The target is a DUF4286 domain-containing protein from Capnocytophaga, and the binder is a 79-residue minibinder.

Target sequence: MKYIYNVTYHVAPQVAAQWQDWIAERLPQWLKQSHFAQVKILKIHLDHPDSEAFSLQYETEDKEIAARFQAEQELIHRQAIYEQFGEKVLSFGTLLEEKETLVSD

Starting binder, the first parent sequence: MNAEELFKDEPLVQKFMDQPLFHIALKEEHKRFVKLMEKNGFEINERTEKVIQKVLKKYVAGRMGYNDVLDEFKKELKQ

Folding the sequences together gives this model.
């Protein structure tokens, strides 16, 4: 059973490549510090061309890891992004719990 | 809190308005700001709620970082 902490980023096109490199460089340490087992990096396809959007989905079986991330580490990550990118990268985070996975034949 | 009114002049935030998860996240951020205000000895009332929303707007719009939120609360409440 999984808990997923989803962080959605909206990234101005002018910094999208820089942000992707910046986040990729930092994700290994962010995972290690937060004790998440993995993160999925998803491209969100938008119907408007003036921003790029991504979802980072941190996954764990431990509810307390996800709760601590929401309470503490997300704020640290957002501060670091604010210091580097200011208004050009906005984000919001939401705690999700996987209730059920259905598999079709 | 009326998110559409609060962010009506924030074009980039408007891209989040039709995303249900944004509104859930905004409620959690508001709770975090309320708790920060209370932890630092401020009463929650009509005046402090207006300050919370003003500062929350800047934070959500990327115009300030979380490390500056408490100082901004104090600045606004000195008026």
């Amino acid at each position: 059973m999984k808990y997923i902490y989803n962080v959605t980023y909206h990234v101005a096109p002018q910094v999208a490549a820089q942000w992707q490199d910046w986040i990729a460089e930092r994700l290994p340490q962010w995972l290690k510090q937060s004790h998440f087992a993995q993160v999925k990096i998803l491209k969100i396809h938008l119907d408007h061309p003036d921003s790029e959007a991504f979802s980072l989905q941190y996954e764990t079986e431990d509810k307390e890891i996800a709760a601590r991330f929401q309470a503490e580490q997300e704020l640290i990550h957002r501060q670091a992004i604010y210091e580097q990118f200011g208004e050009k990268v906005l984000s919001f985070g939401t705690l999700l719990e996987e209730k059920e996975t259905l598999v079709s034949d | 809190m009326n998110a559409e009114e609060l962010f009506k002049d924030e074009p980039l935030v408007q891209k989040f308005m039709d995303q249900p998860l944004f509104h859930i996240a905004l409620k959690e951020e508001h709770k975090r700001f309320v708790k920060l205000m209370e932890k630092n000895g401020f009463e929650i009332n009509e005046r402090t709620e207006k300050v919370i929303q003003k500062v929350l707007k800047k934070y959500v719009a990327g115009r300030m970082g979380y490390n500056d939120v408490l100082d901004e609360f104090k600045k606004e409440l000195k008026q």

Nobody has measured binding here; the structures, the contacts and the effects of every edit are all outputs of a structure prediction model.

The first mutant carries a single edit, A25W, in helix 3 of the binder. In the parent sequence, Ala25 is a small contact, resting against the target's Phe92. The mutant ranks about the same, and the parent sequence is kept. Trp25 covers more of the target, packing on Arg78, Phe92 and Gly93 and hydrogen-bonding to Glu74. Elsewhere, the backbone hydrogen bond from Leu21 to the target's Thr94 and the salt bridge from Glu29 to the target's Arg78 disappear. The likely reading is that these losses offset what the large aromatic side chain gains.

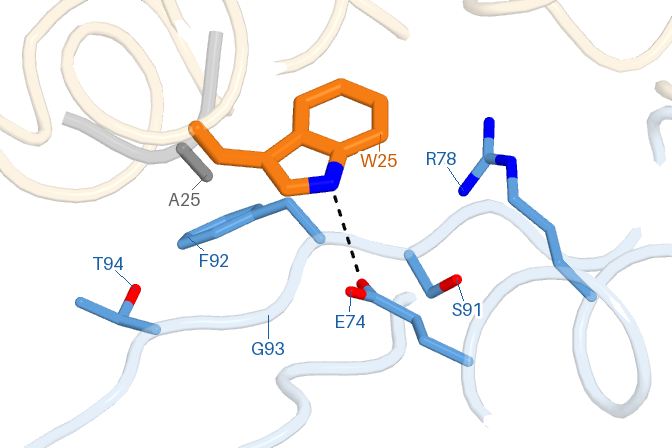
Close-up of A25W, with the old side chain in gray, the new one in orange and target residues including Glu74, Arg78 and Phe92 in blue. Each close-up shows one of several predicted models, with close polar atoms joined by dashes; the description keeps to bonds found in a majority of the models.

The next mutant carries Y66F, in helix 5. Tyr66 packs on the target's Leu75, and its backbone hydrogen-bonds to the target's Gln79. Predicted binding is essentially unchanged, so Tyr66 stays. Phe66 keeps both contacts. The edit removes only a hydroxyl group, which probably contributes little here, while the aromatic ring and the backbone do the work in either version.

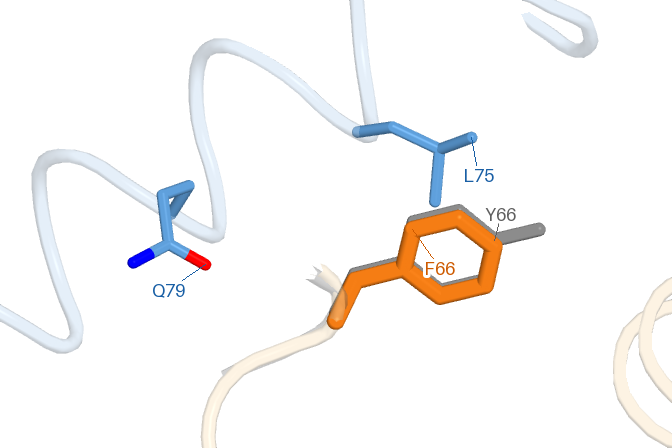
Close-up of Y66F beside the target's Leu75 and Gln79.

V60I enlarges a hydrophobic side chain in helix 4. Val60 makes only slight contact with the target's Leu90. The edit is computed to be neutral, and it is not carried forward. Ile60 lies at the edge of Arg78 and Leu90 on the target, again with little contact. The added bulk is small and hydrophobic like the original, which may be why the model sees no real difference.

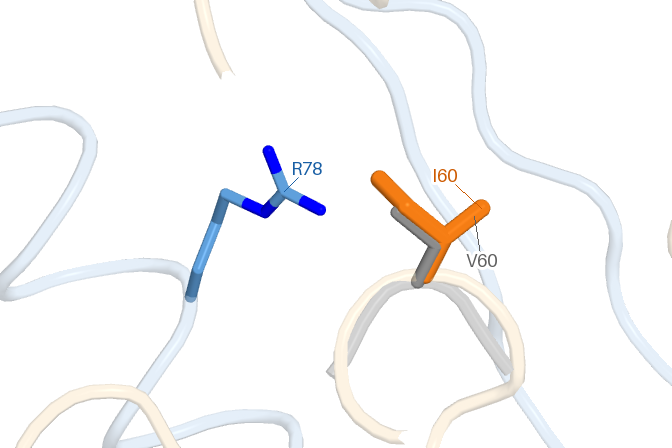
Close-up of V60I near the target's Arg78.

R63H changes a loop residue. Arg63 packs against the target's Glu87. The mutant ranks level with the parent sequence, which again remains in place. His63 forms a hydrogen bond to Glu87, so the acidic residue still has a polar partner. That probably explains why the shorter side chain costs nothing visible.

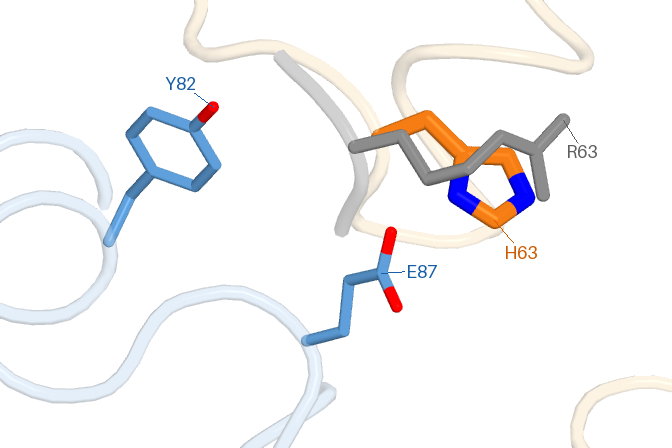
Close-up of R63H beside the target's Tyr82 and Glu87.

Three edits come together in the following mutant: V13S in helix 2, F22L in helix 3 and G62S in a loop. Val13 grazes the target's Leu90, Phe22 packs on the target's Phe92, and Gly62 lies close to Tyr82, Gly86, Glu87 and Leu90 of the target. The combination is predicted to diminish binding severely, and none of it is kept. The model no longer settles on a reliable placement for the binder, so no new contacts can be read. One plausible contributor is V13S, which puts a polar side chain where a hydrophobic one faced Leu90, but the three effects cannot be separated.

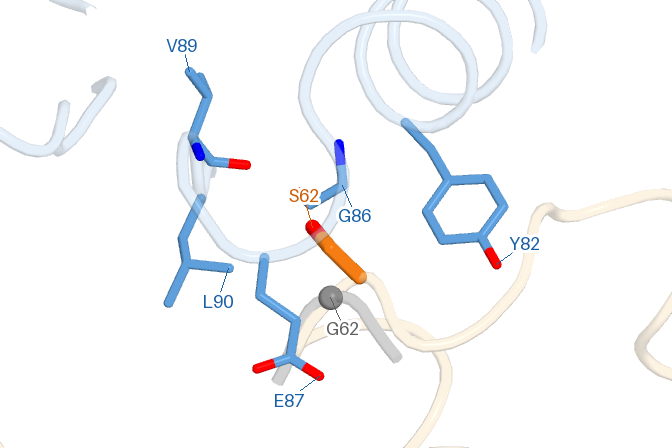
Close-up of G62S, with the mutant laid onto the earlier design's pose, near the target's Tyr82, Glu87 and Leu90.

The next mutant combines L21V, E29M and R32K, all in helix 3. Leu21 packs on the target's Thr94 and gives it a backbone hydrogen bond. Glu29 forms a salt bridge with the target's Arg78 but also sits near the like-charged Glu74. Arg32 packs on the target's Leu75, and its side chain hydrogen-bonds to the backbone of Gln70. This mutant ranks far worse, and the parent sequence stands. Val21 only grazes Thr94, and Met29 turns to Phe92. Lys32 keeps the bond to Gln70 and adds a salt bridge with Glu74, but no longer packs on Leu75. That lost packing may matter, since lysine lacks arginine's broad end group, although the edits were not tested apart.

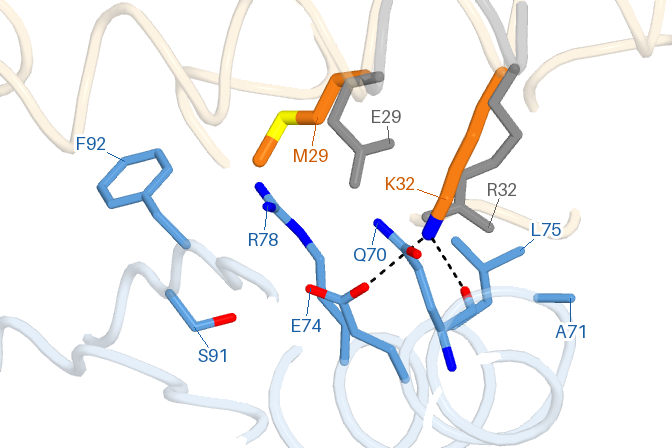
Close-up of R32K and E29M, with target residues including Gln70, Glu74, Leu75 and Arg78.

F16M is a single edit in helix 2. Phe16 packs on His10, Leu90 and Phe92 of the target. The mutant ranks better, and Met16 enters the parent sequence. Met16 touches the same three residues. Gln19 gains packing on Phe92, while Leu21 loses its backbone hydrogen bond to Thr94. The contact list does not account for the improvement; a flexible, unbranched hydrophobic side chain may simply settle better on this surface than a rigid ring.

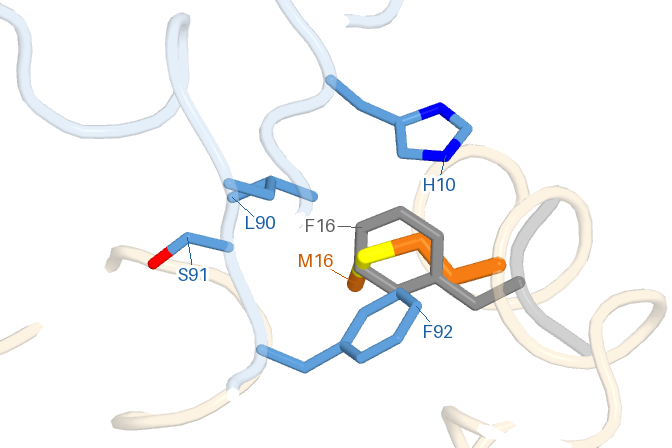
Close-up of F16M against the target's His10, Leu90 and Phe92.

On this new parent sequence, a mutant joins L21A in helix 3, V60Y in helix 4 and M64E in a loop. Leu21 now makes only light contact with Asn6, Phe92, Thr94 and Leu96 of the target; Val60 lies near Leu90, and Met64 near Tyr82. Predicted binding is much weaker, and all three edits are dropped. Ala21 and Tyr60 both pack on Phe92, yet Ile24 loses Thr94, Glu29 loses its salt bridge with Arg78, and Arg32 loses its bond to the backbone of Gln70. One possible contributor is Glu64, which places a charge where a hydrophobic side chain sat beside Tyr82, but the contacts do not settle the matter.

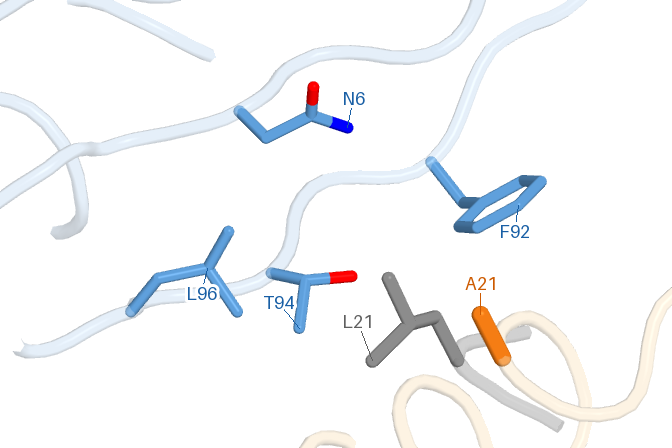
Close-up of L21A near the target's Asn6, Phe92, Thr94 and Leu96.

Another triple mutant brings Q19D in a loop, M37F in helix 3 and M64I in a loop. Gln19 hydrogen-bonds to the target's His10 and packs on Phe92. Met37 has no lasting contact with the target, and Met64 only brushes Tyr82. The set is predicted to boost binding, and all three edits join the parent sequence. Asp19 still packs on Phe92 but gives up the bond to His10. Ile64 stays at the edge of Tyr82, and the backbone of Arg63 gains a hydrogen bond to the same residue. Phe37 remains away from the target, so any benefit from it would have to come through the binder's own structure. Which edit helps is not resolved.

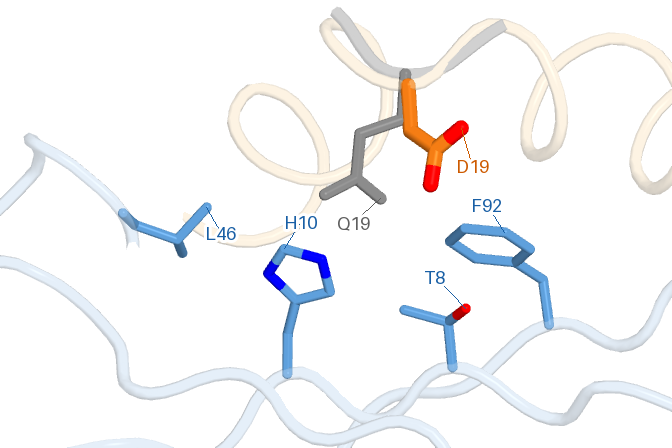
Close-up of Q19D near the target's Thr8, His10, Leu46 and Phe92.

R32Q in helix 3, A61E in helix 4 and I64F in a loop form the next mutant. Arg32 packs on the target's Leu75, Ala61 lies lightly against Glu87 and Leu90, and Ile64 sits at the edge of Tyr82. Together the edits are computed to be strongly unfavorable, and the parent sequence is unchanged. Gln32 has no lasting contact with the target, Glu61 and Phe64 make only light ones, and Arg63 loses its salt bridge with Glu87. Glu61 brings a second negative charge close to Glu87, a likely source of repulsion, though its share of the drop is unknown.

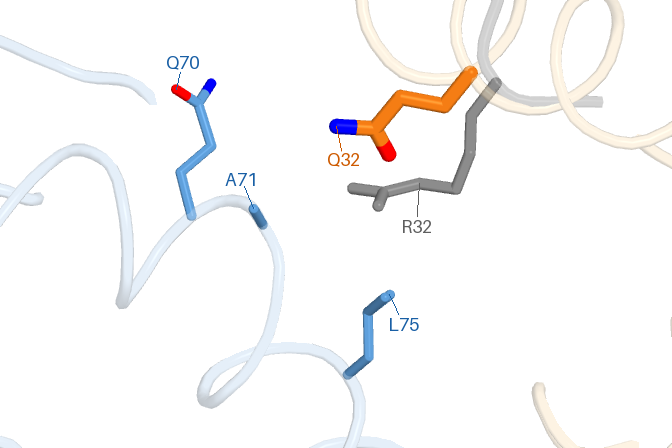
Close-up of R32Q beside the target's Gln70, Ala71 and Leu75.

The following mutant makes L12E and M16F in helix 2 together with L21D in helix 3. Leu12 packs on the target's Leu90; Met16 packs on His10, Leu90 and Phe92; Leu21 lightly touches Phe92 and Thr94. This mutant ranks worse, though not drastically so, and Leu12, Met16 and Leu21 stay. Glu12 hardly reaches Leu90, Phe16 recovers the same three contacts as Met16, and Asp21 packs on Thr94. M16F reverses an edit that helped on its own, so it probably accounts for part of the loss; the shares of L12E and L21D remain open.

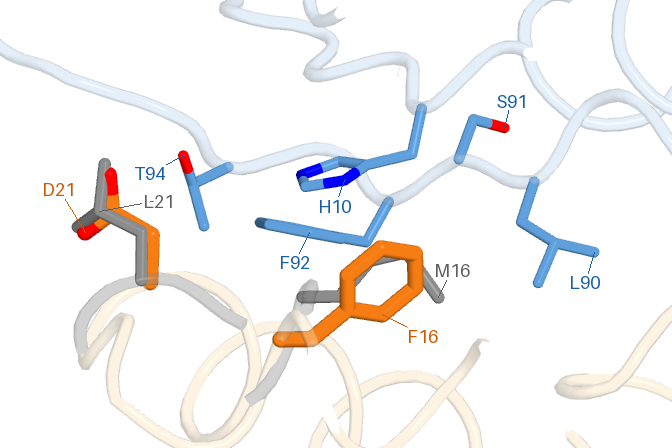
Close-up of M16F and L21D, with target residues including His10, Leu90, Phe92 and Thr94.

K15T in helix 2, G62W in a loop and N67Y in helix 5 are then combined. Lys15 hydrogen-bonds to the target's His48 and forms a salt bridge with Asp50. Gly62 sits close to Tyr82, Gly86, Glu87 and Leu90, while Asn67 packs on Gln79 and hydrogen-bonds to it through its backbone. The mutant is predicted to bind far worse, and nothing is carried forward. The binder's position can no longer be predicted with confidence, which leaves no contacts to compare. Thr15 has no positive charge to offer Asp50, a plausible part of the cost, but the other two edits may matter as much.

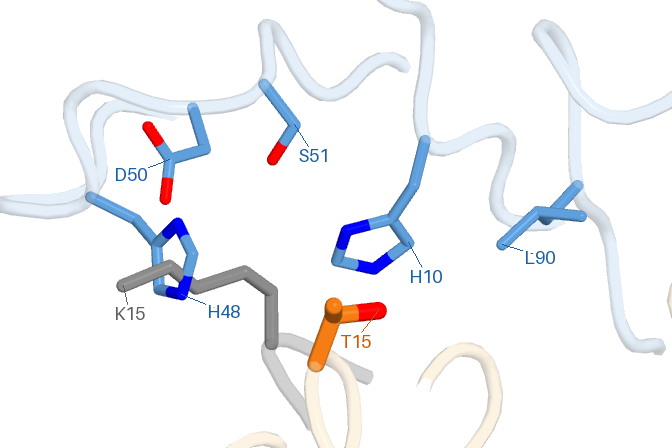
Close-up of K15T, with target residues including His48, Asp50 and Ser51.

A61P is tested alone in helix 4. Ala61 makes slight contact with the target's Glu87 and Leu90. Predicted binding drops sharply, and Ala61 is retained. The binder moves on the target: Pro61 gains a backbone-to-backbone hydrogen bond with Ser91, but Ala25 leaves Phe92, Arg32 leaves Leu75, and the salt bridge from Glu29 to Arg78 is gone. Glu10 also ends up near the like-charged Glu87. Proline fits poorly within a helix, so a disturbed helix 4 is the likely cause.

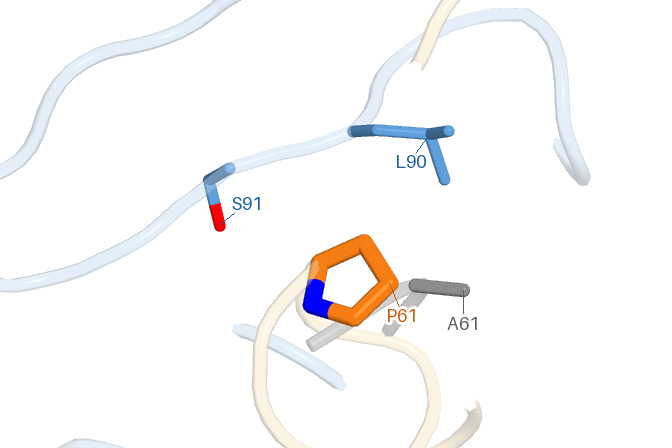
Close-up of A61P, with the old binder laid onto the new pose, near the target's Leu90 and Ser91.

The next mutant combines L12E in helix 2 with L21S and A25W in helix 3. Leu12 packs on the target's Leu90, Leu21 makes light contact with Phe92 and Thr94, and Ala25 packs on Phe92. It ranks better, and all three edits enter the parent sequence. Glu12 barely meets Leu90, but Ser21 packs on both Phe92 and Thr94. Trp25 packs on Arg78, Phe92 and Gly93 and hydrogen-bonds to Glu74; the backbone of Tyr59 gains a bond to Arg78 as Glu29 loses its salt bridge there. The wide aromatic surface of Trp25 is a reasonable explanation, but A25W alone was neutral in the starting binder, so the credit belongs to the combination.

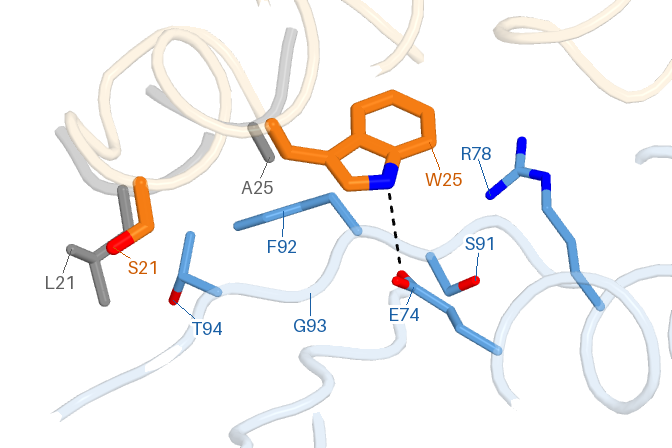
Close-up of A25W and L21S, with target residues including Glu74, Arg78, Phe92 and Thr94.

G62A and I64T, both in a loop, are joined by N67M in helix 5. Gly62 lies near Tyr82, Gly86, Glu87 and Leu90 of the target, Ile64 near Tyr82, and Asn67 against Gln79, with a backbone hydrogen bond. The mutant ranks far worse and is set aside. Ala62 packs on Glu87, and Met67 keeps both of its contacts, but Ser21 and Ile24 lose Thr94 and Trp25 loses its bond to Glu74. Even a small side chain at position 62 may take away space or backbone freedom that glycine provides, although I64T could also be responsible.

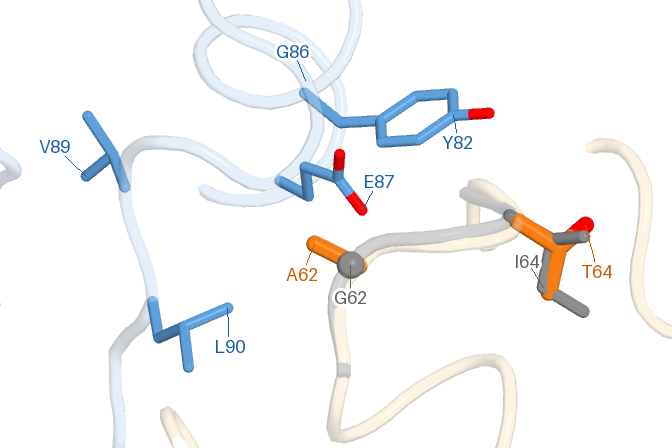
Close-up of G62A and I64T near the target's Tyr82, Glu87 and Leu90.

F22L in helix 3, V60I in helix 4 and D68K in helix 5 come next. Phe22 packs on the target's Phe92, the backbone of Val60 hydrogen-bonds to Arg78, and Asp68 grazes Tyr82. As a group they are predicted to diminish binding greatly, and the parent sequence is kept. Leu22 still packs on Phe92 and Ile60 keeps its backbone bond, but Lys68 loses touch with the target, Ile24 leaves Thr94, and Tyr59 loses a hydrogen bond to Arg78. Leucine cannot offer Phe92 an aromatic partner, which may contribute.

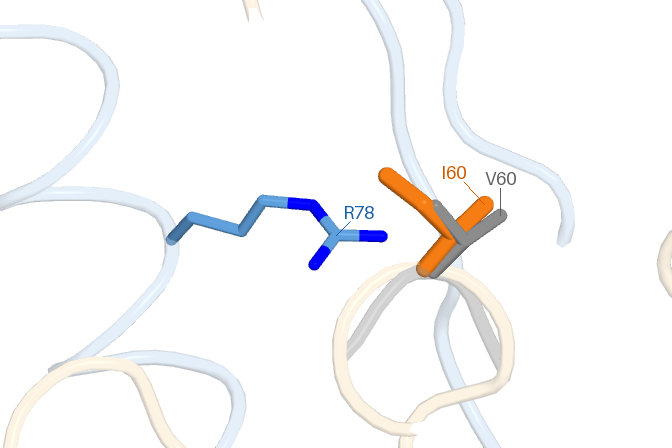
Close-up of V60I beside the target's Arg78.

The next mutant carries A61I in helix 4 with G62Y and I64A in the adjoining loop. Ala61 sits lightly on the target's Glu87 and Leu90, Gly62 near Tyr82, Gly86, Glu87 and Leu90, and Ile64 near Tyr82. It is computed to be strongly unfavorable, and none of the edits is adopted. The binder shifts: Ile61 packs on Glu87, while Asp19 loses Phe92 and both Ser21 and Ile24 lose Thr94. Arg63 now lies close to Arg78, and Glu10 close to Glu87, two pairings of like charge. The larger side chains at 61 and 62 probably crowd a tight spot.

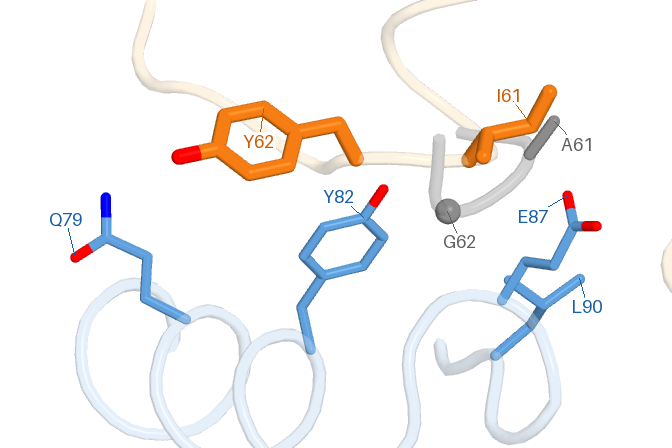
Close-up of G62Y and A61I near the target's Gln79, Tyr82, Glu87 and Leu90.

A further mutant combines K15T in helix 2, F22M in helix 3 and G65M in a loop. Lys15 lightly touches His10, His48, Asp50 and Ser51 of the target, Phe22 packs on Phe92, and Gly65 lies near Gln79 and Tyr82. Predicted binding is far weaker, and the parent sequence is unchanged. Thr15 reaches only His10, Met22 still packs on Phe92, and Met65 packs on Gln79 and Tyr82, while Ile24 loses Thr94. The added contact at 65 does not rescue the mutant; the missing positive charge near Asp50 may be one reason.

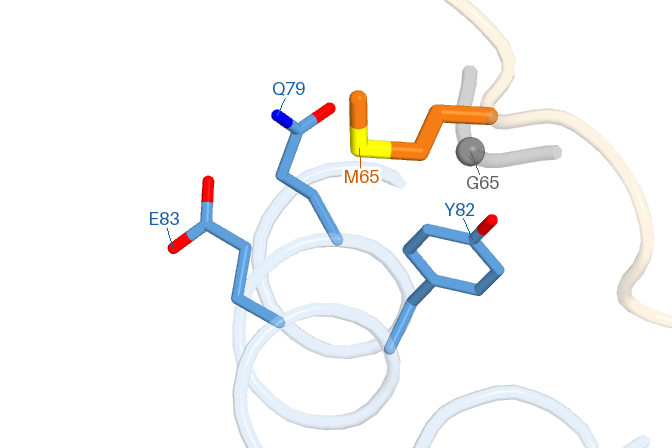
Close-up of G65M beside the target's Gln79, Tyr82 and Glu83.

The best design is therefore the parent sequence carrying L12E, F16M, Q19D, L21S, A25W, M37F and M64I. It ranks far better than the starting binder, and its interface is predicted with confidence.

Final binder: MNAEELFKDEPEVQKMMDDPSFHIWLKEEHKRFVKLFEKNGFEINERTEKVIQKVLKKYVAGRIGYNDVLDEFKKELKQ

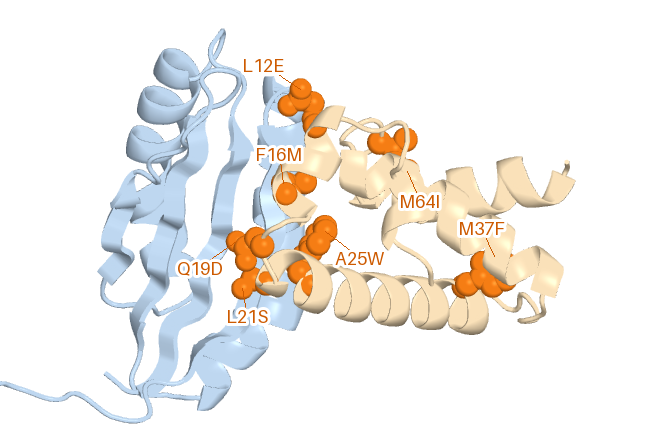
The whole final complex, with the target in pale blue, the binder in pale orange and the side chains that differ from the start as orange spheres.

The predictions favor a binder that covers the target's strand surface around Phe92 and Thr94 with mostly hydrophobic side chains. Position 16 favors methionine over phenylalanine, the clearest single-edit gain. Phenylalanine at 22 is the safest choice, since leucine and methionine appear only in mutants that fall far behind. Ile24 packs on Thr94, and tryptophan at 25 works well alongside Glu12 and Ser21. Position 21 tolerates a small polar serine in that setting; valine, alanine and aspartate all occur in poorer combinations, so their own effects are uncertain.

Against the target's helices, Arg32 reaches Leu75 and the backbone of Gln70 and Ala71, and both replacements tried there belong to much weaker mutants. An aromatic ring at 66 suits Leu75, with or without its hydroxyl. Tyr59 and the backbone of Val60 hold Arg78, and the backbones of residues 66 and 67 hold Gln79. Near Glu87, a polar partner at 63 is favored, whether arginine or histidine. Lysine at 15 looks worth keeping near Asp50, though its replacement was never tested alone.

The stretch from 61 to 65 calls for the most restraint. Proline at 61 is clearly disfavored, and a negative charge or added bulk there looks risky. Every side chain tried at glycine 62, small or large, comes in a mutant that ranks far worse, as does methionine at glycine 65; isoleucine at 64 appears in the best design. These last cautions rest on combined edits, so they are sensible defaults rather than settled rules.